Designing a minibinder against a methyltransferase DNA binding domain protein

The target is a bacterial methylated-DNA-[protein]-cysteine S-methyltransferase DNA binding domain-containing protein: MTKFTSPPDREYFNRLVWGIVNQVPEGKVTTYGFIAGLIPPPPGMETSDYRAWGARWVGGAMAACPAGVPWQRVIGAQGKISLRPGSGGIRQREMLEAEGIYFDERGKINLDTYGWNGPGEEWLRAHGLIIQDDMTGVS

The starting binder has 84 residues: NPPLTEAQKAFVEDFSLFIAKDLKKNGVTDSAEIARRASFYLYAVDPDKFTPPFMKLYKKLLKKFLKQEFGEEANGFDWEIILE

Co-folded model of the target and the binder:
């Protein structure tokens, strides 16, 4: 069964994702899994199911994001760009390089250096979101 | 690779149409932007489904539905960029 139809309240989930991504500062990146880990699972959904699908739901939110959301700062796990090269991947890398981010010879970003630590605890609480202990995020 | 089942074909059709409608609704007419957003939509799908038969049908149907939804605006689209 595919999940492109998104969470039960797609508009609400997407707005949470876009709000989170808007907090990522220039020169930092985050991952689909890290973002998903900040958002509580929908009521009635098992945590294990959400761990399996949450990052994909974030992908759907990024596909629909409004102008001005810094979509380039959202990358795949392990520091890799997940967009296909001719479908935004090359541009994403160029935008991140212009922000001062270095890609190694494998095309990966060092998440210890460039990984975003998330928004502050006050912001997370104000938005009903989950506070993470570190920035490795949900895998 | 085995051919797509009827359920898989129906999924690709629904998925491709959804993308085209969402791009039209959001007024996305730049070919590089269409390609980028489509690439994000593909990330939202289980990657095990990205077989050569899946991608072939997907590209065919995406082109069909973008032409359908955008009408004459699609005459300006760069299909090599979009269907990379």
């Amino acid at each position: 069964m595919t999940k492109f139809t998104s969470p039960p309240d797609r508009e609400y989930f997407n707005r949470l994702v876009w709000g989170i991504v808007n907090q990522v500062p220039e020169g930092k990146v985050t991952t689909y899994g890290f973002i998903a880990g900040l958002i509580p699972p929908p009521p009635g959904m098992e945590t294990s199911d959400y761990r399996a699908w949450g990052a994909r739901w974030v992908g759907g939110a990024m596909a629909a994001c409004p102008a001005g959301v810094p979509w380039q700062r959202v990358i795949g796990a392990q520091g890799k760009i997940s967009l296909r090269p001719g479908s935004g991947g090359i541009r994403q890398r160029e935008m991140l390089e212009a922000e001062g981010i270095y890609f190694d010879e494998r095309g990966k970003i060092n998440l210890d250096t460039y990984g975003w630590n998330g928004p502050g605890e006050e912001w997370l609480r104000a938005h009903g979101l989950i506070i993470q202990d570190d920035m490795t995020g949900v895998s | 690779n085995p051919p797509l089942t009827e359920a898989q074909k129906a999924f690709v059709e629904d998925f491709s149409l959804f993308i085209a409608k969402d791009l039209k609704k959001n007024g996305v007419t730049d070919s590089a932007e269409i390609a980028r957003r489509a690439s994000f939509y593909l990330y939202a799908v289980d990657p095990d489904k990205f077989t050569p038969p899946f991608m072939k049908l997907y590209k065919k149907l995406l082109k069909k539905f973008l032409k359908q939804e955008f009408g004459e605006e699609a005459n300006g689209f760069d299909w090599e960029i979009i269907l990379e």

At the site, the binder's second helix sets Phe40 among target Tyr32, Met62, Ala63, Trp71 and Leu83. Phenylalanines on its first helix cover target Phe4, while its terminal Glu84 meets the target loop from Arg84 to Ser87. All structures and outcomes here are computed, not measured, and real binding may differ. Each variant mutates the baseline, the best binder so far.

The first variant changes phenylalanine 15 to tryptophan, arginine 36 to isoleucine, serine 39 to glutamine and glutamate 84 to tryptophan. The predicted consequence is greatly weakened binding. Glu84's salt bridge to target Arg84 is no longer possible, but the complex is too uncertain to show new contacts.

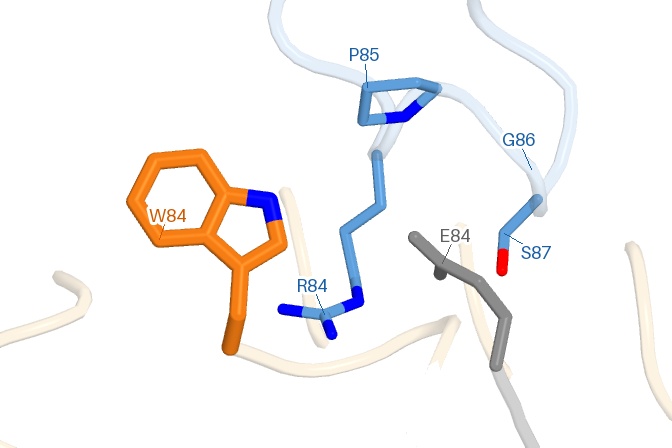
Glutamate 84 to tryptophan, overlaid on the baseline pose near target Arg84, with the old side chain gray, the new orange and target residues blue. Throughout, dashed lines are the polar contacts of just the one model drawn; the text goes by what most predictions agree on, which may be fewer bonds.

Modeling suggests that changing phenylalanine 18 to leucine, arginine 37 to phenylalanine, aspartate 46 to tyrosine and glutamate 84 to aspartate greatly loosens binding. No reliable placement emerges. Losing Arg37's hydrogen bonding to the target backbone and Asp46's salt bridge to target Arg56 may contribute.

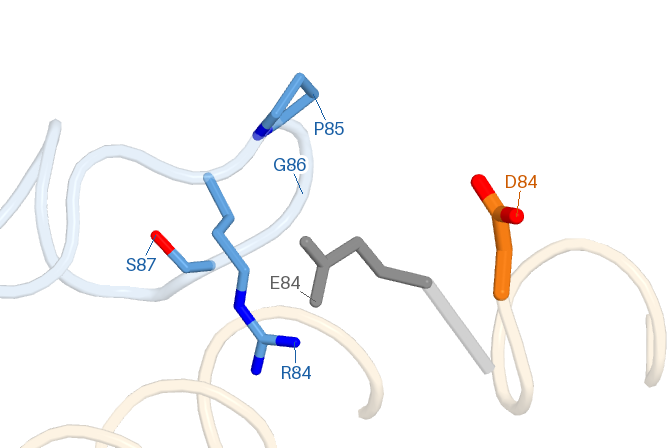
Glutamate 84 to aspartate, beside target Arg84 and Ser87.

With arginine 36 to glutamate alone, the binder is expected to hold far less strongly than the baseline. Arg36, in the second helix, lies against target Trp71. The new arrangement is uncertain, but a shorter, negative side chain probably suits that electron-rich ring poorly.

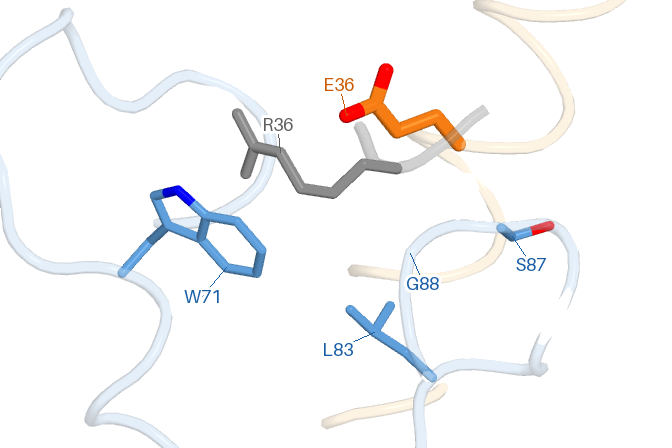
Arginine 36 to glutamate, near target Trp71 and Leu83.

Next come aspartate 14 to leucine, alanine 35 to histidine, serine 39 to glutamate and glutamate 84 to threonine. The computed result is much weaker binding. Small Ala35 and Ser39 sit against target Ser87, so larger replacements may crowd that loop, though their placement is unresolved.

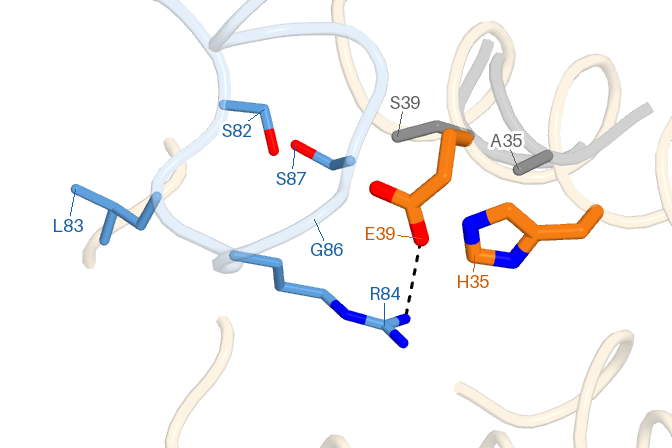
Serine 39 to glutamate and alanine 35 to histidine, near target Leu83 and Ser87.

The model indicates that phenylalanine 11 to threonine, tyrosine 41 to leucine, aspartate 46 to alanine and glutamate 84 to tryptophan together loosen binding. They remove rings touching target Phe4 and Ala63, and acids paired with target Arg56 and Arg84. No dependable structure shows what replaces them.

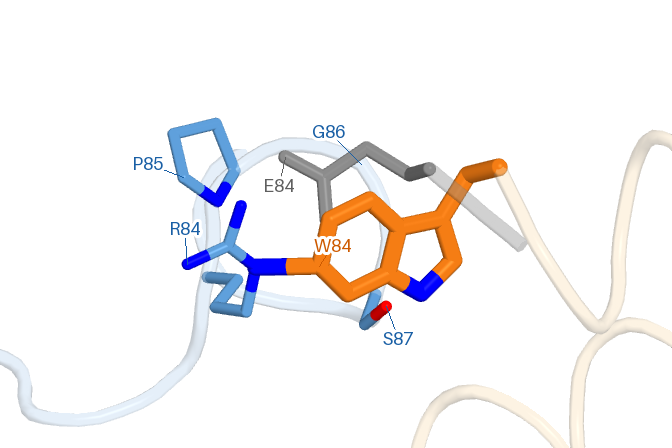
Glutamate 84 to tryptophan, beside target Arg84 through Ser87.

A variant with arginine 37 to tyrosine and serine 39 to aspartate is predicted to bind less strongly. The original residues hydrogen bond to the target backbone, Arg37 at Ala63 and Cys65, Ser39 at Arg84. The replacements may fail to reproduce this, although their geometry is unclear.

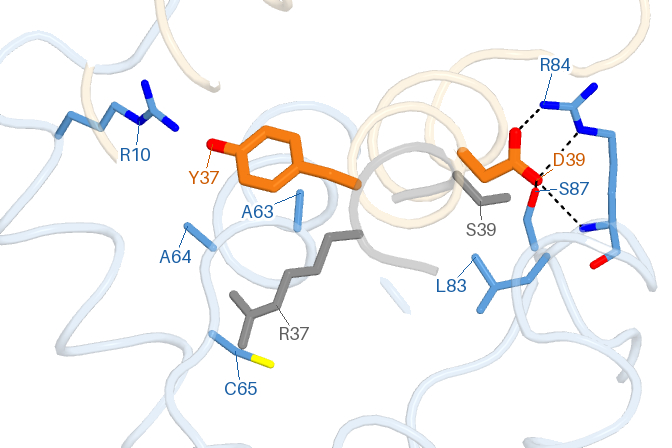
Serine 39 to aspartate and arginine 37 to tyrosine, near target Ala63, Cys65 and Arg84.

For arginine 36 to serine with tyrosine 41 to histidine, the modeled consequence is sharply weakened binding. The binder cannot be placed reliably, but both side chains shrink and may fall short of target Trp71 and Ala63, respectively.

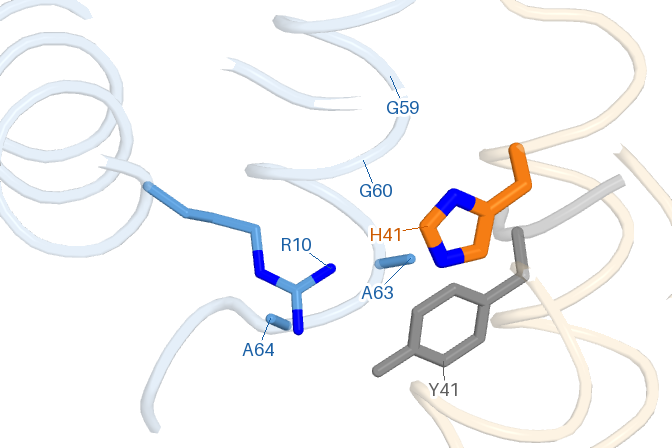
Tyrosine 41 to histidine, near target Gly60 and Ala63.

Modeling suggests that phenylalanine 15 to valine with alanine 35 to lysine loosens binding substantially. One removes a ring from target Phe4, and the other adds bulk where alanine met target Ser87. Either could matter, and the new contacts are unknown.

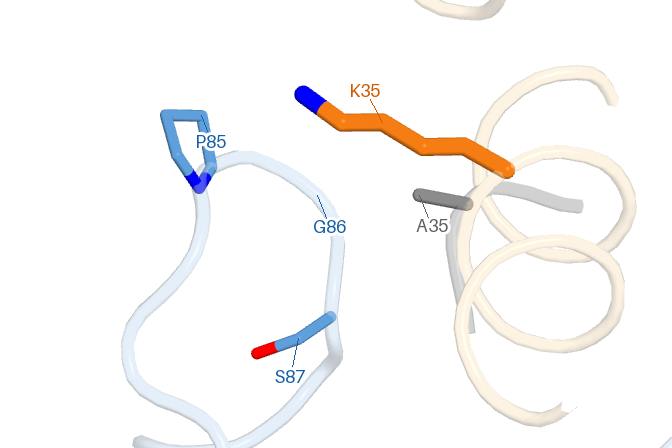
Alanine 35 to lysine, beside target Pro85, Gly86 and Ser87.

Combining arginine 36 to methionine, leucine 42 to methionine, alanine 44 to isoleucine and glutamate 84 to threonine gives a variant expected to bind about as strongly as the baseline. Met36 keeps the contact with target Trp71, suggesting that a long, flexible chain can substitute for arginine. Ile44 trades target Arg56 for Phe4 and Gly60, while Thr84 gives up the terminal salt bridge. The starting binder remains the baseline.

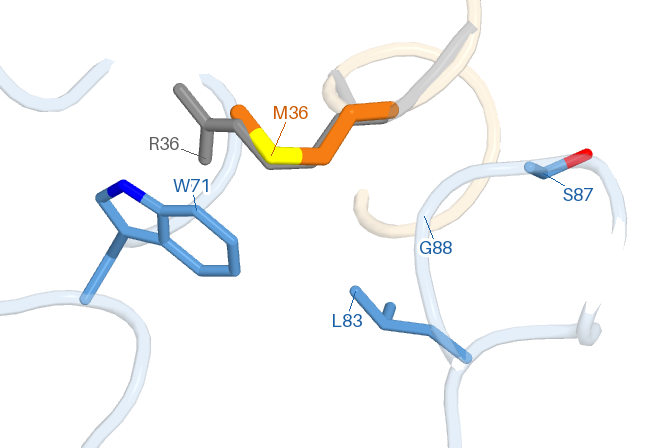
Arginine 36 to methionine, near target Trp71 and Gly88.

Changing only arginine 36 to tyrosine results in much weaker predicted binding. No trustworthy complex emerges, but a rigid ring may be unable to lie along target Trp71 as arginine and methionine do.

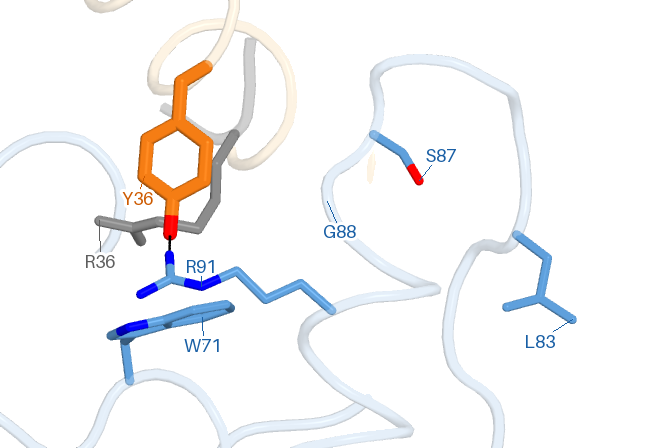
Arginine 36 to tyrosine, near target Trp71 and Arg91.

In the model, phenylalanine 11 to leucine, phenylalanine 15 to threonine, phenylalanine 18 to glutamate and arginine 36 to asparagine together loosen binding. The geometry is uncertain, but stripping the rings around target Phe4 and shortening the partner of target Trp71 plausibly reduces burial.

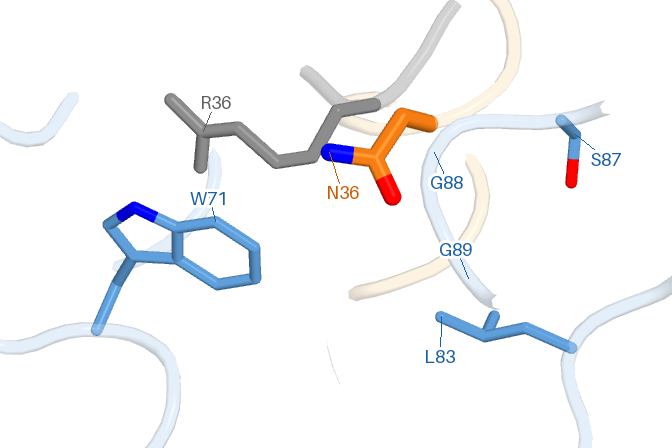
Arginine 36 to asparagine, near target Trp71 and Leu83.

The variant with phenylalanine 11 to aspartate, phenylalanine 18 to methionine, methionine 55 to glutamine and glutamate 84 to glutamine is predicted to bind more strongly, and becomes the baseline. The first helix leaves target Phe4, with Met18 now against target Arg10 and Asp11 grazing target Trp53 and Arg56. Gln84 exchanges the salt bridge for backbone-mediated hydrogen bonds with target Arg84 and Gly86, and binder Lys59 no longer sits near positive Arg84. Gln55 makes little contact. No single mutation can take the credit.

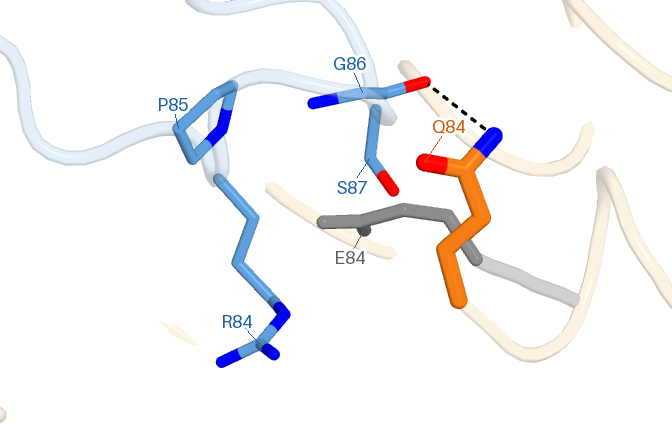
Glutamate 84 to glutamine, beside target Arg84 and Gly86.

Now phenylalanine 15 goes to tyrosine, methionine 18 to isoleucine, asparagine 26 to phenylalanine and phenylalanine 40 to methionine. The computed consequence is weakened binding. The binder shifts and gains first-helix contacts, but Met40 lacks the phenylalanine's contacts with target Tyr32, Met62 and Ala63, a loss that may outweigh those gains.

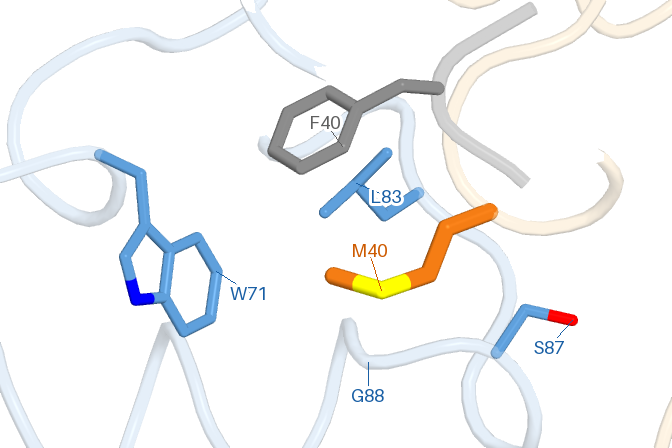
Phenylalanine 40 to methionine near target Trp71 and Leu83, with the old binder overlaid on the new pose.

The modeled complex suggests that asparagine 26 to aspartate tightens binding greatly, and it joins the baseline. This first-helix asparagine only brushes target Ala64, whereas aspartate forms a salt bridge with target Arg10. Their similar sizes point to charge as the cause. The binder also shifts, bringing Asp14 and Met18 onto target Trp53 and Asp22 against target Arg10, while Arg36 leaves target Trp71.

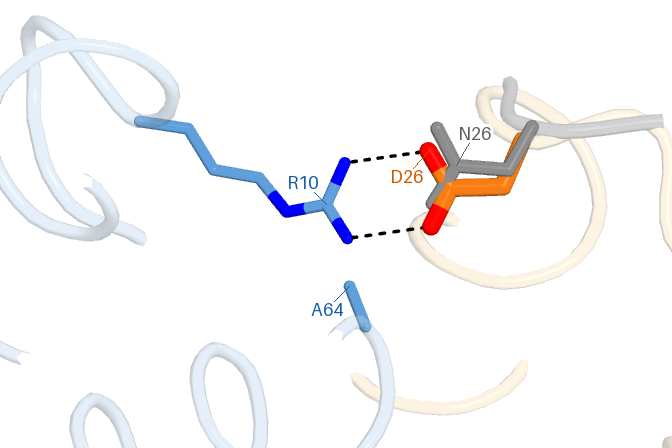
Asparagine 26 to aspartate near target Arg10 and Ala64, with the old binder overlaid on the new pose.

With phenylalanine 15 to tyrosine, lysine 25 to glutamate, tyrosine 41 to tryptophan and alanine 44 to isoleucine, binding is expected to be far weaker. Glu25 gains a salt bridge to target Arg10, so the contacts offer no simple explanation. Bulkier Trp41 and Ile44 may fit poorly against the target helix at Gly59 and Gly60 in this shifted pose.

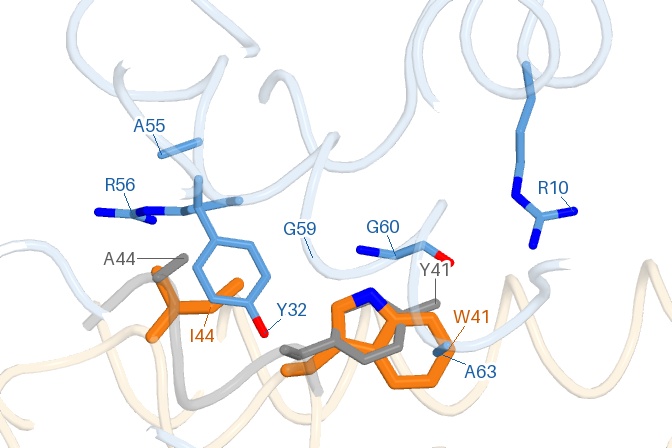
Tyrosine 41 to tryptophan and alanine 44 to isoleucine, near target Tyr32, Gly59 and Gly60.

For tyrosine 43 to aspartate with glutamine 55 to methionine, the predicted consequence is strengthened binding, and both are kept. Asp43, in the second helix, gives up tyrosine's hydrogen bonds to target Ser82 and Gln92, but stays against target Tyr32 and gains a salt bridge to target Arg84. Position 55 has no lasting target contact either way. The charge pair is a plausible cause, though it is not tested alone.

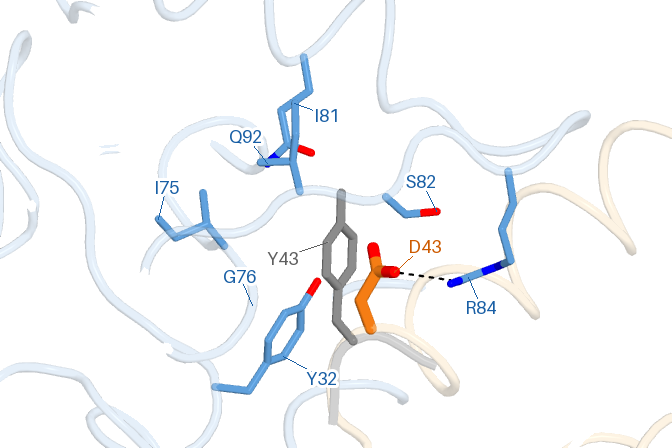
Tyrosine 43 to aspartate, near target Tyr32, Ser82 and Arg84.

Modeling suggests that alanine 44 to phenylalanine loosens binding greatly. The ring keeps alanine's contact with target Tyr32 and adds Ala55 and Arg56, yet binder Ser39 and Leu42 lose their packing against the target loop. The extra bulk may pry the second helix away.

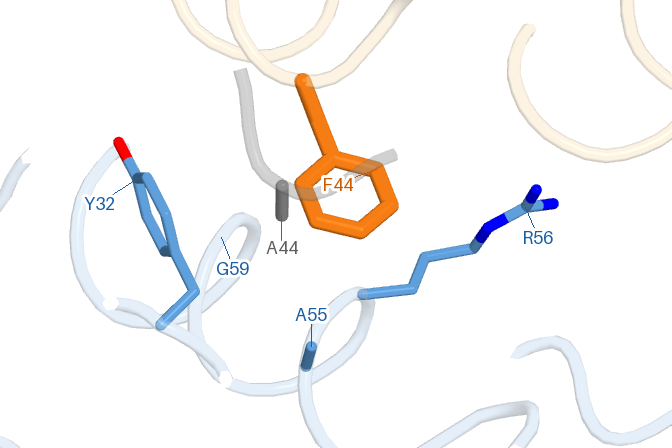
Alanine 44 to phenylalanine, near target Tyr32, Ala55 and Arg56.

The aspartate 22 to glutamine variant is predicted to bind about as strongly as the baseline, and is not kept. Gln22 still touches target Arg10, and a new hydrogen bond to the backbone of target Thr5 may offset the lost salt bridge.

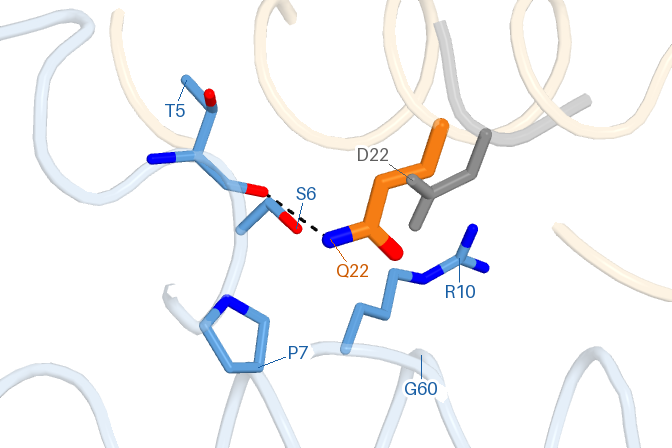
Aspartate 22 to glutamine, near target Thr5 and Arg10.

The best design overall carries Asp11, Met18, Asp26, Asp43 and Gln84, and is predicted to bind far more strongly than the start: NPPLTEAQKADVEDFSLMIAKDLKKDGVTDSAEIARRASFYLDAVDPDKFTPPFMKLYKKLLKKFLKQEFGEEANGFDWEIILQ

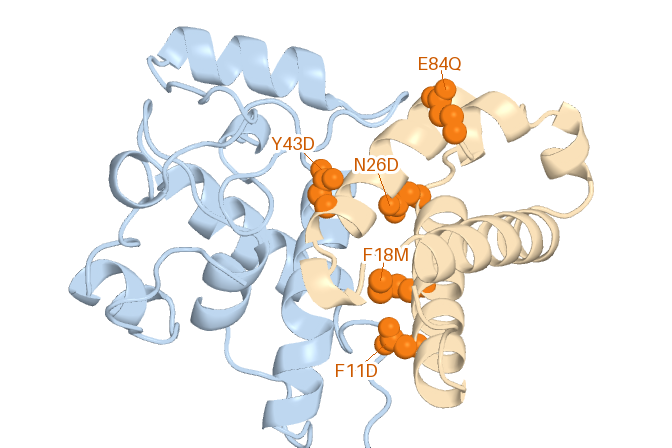
The final complex, with the target pale blue, the binder pale orange and side chains that differ from the start as orange spheres.

The predictions favor a binder that meets this target's arginines with acids: Asp26 at target Arg10, Asp43 at target Arg84 and Asp11 at target Arg56. Only Asp26 shows its benefit in isolation, and the charge at binder positions 22 and 84 appears dispensable. They also favor hydrophobic contact between these charge pairs, with Phe40 against target Met62, Ala63 and Trp71, Tyr41 over target Gly60, and Phe15 and Met18 against target Trp53.

Binder Arg37 and Ser39 supply backbone-mediated hydrogen bonds and seem worth retaining, although neither is changed alone. Position 36 appears to prefer a long, flexible side chain, with glutamate and tyrosine best avoided, at least in the starting pose. Position 44 tolerates isoleucine in one early combination, but in the final pose the predictions favor keeping it small.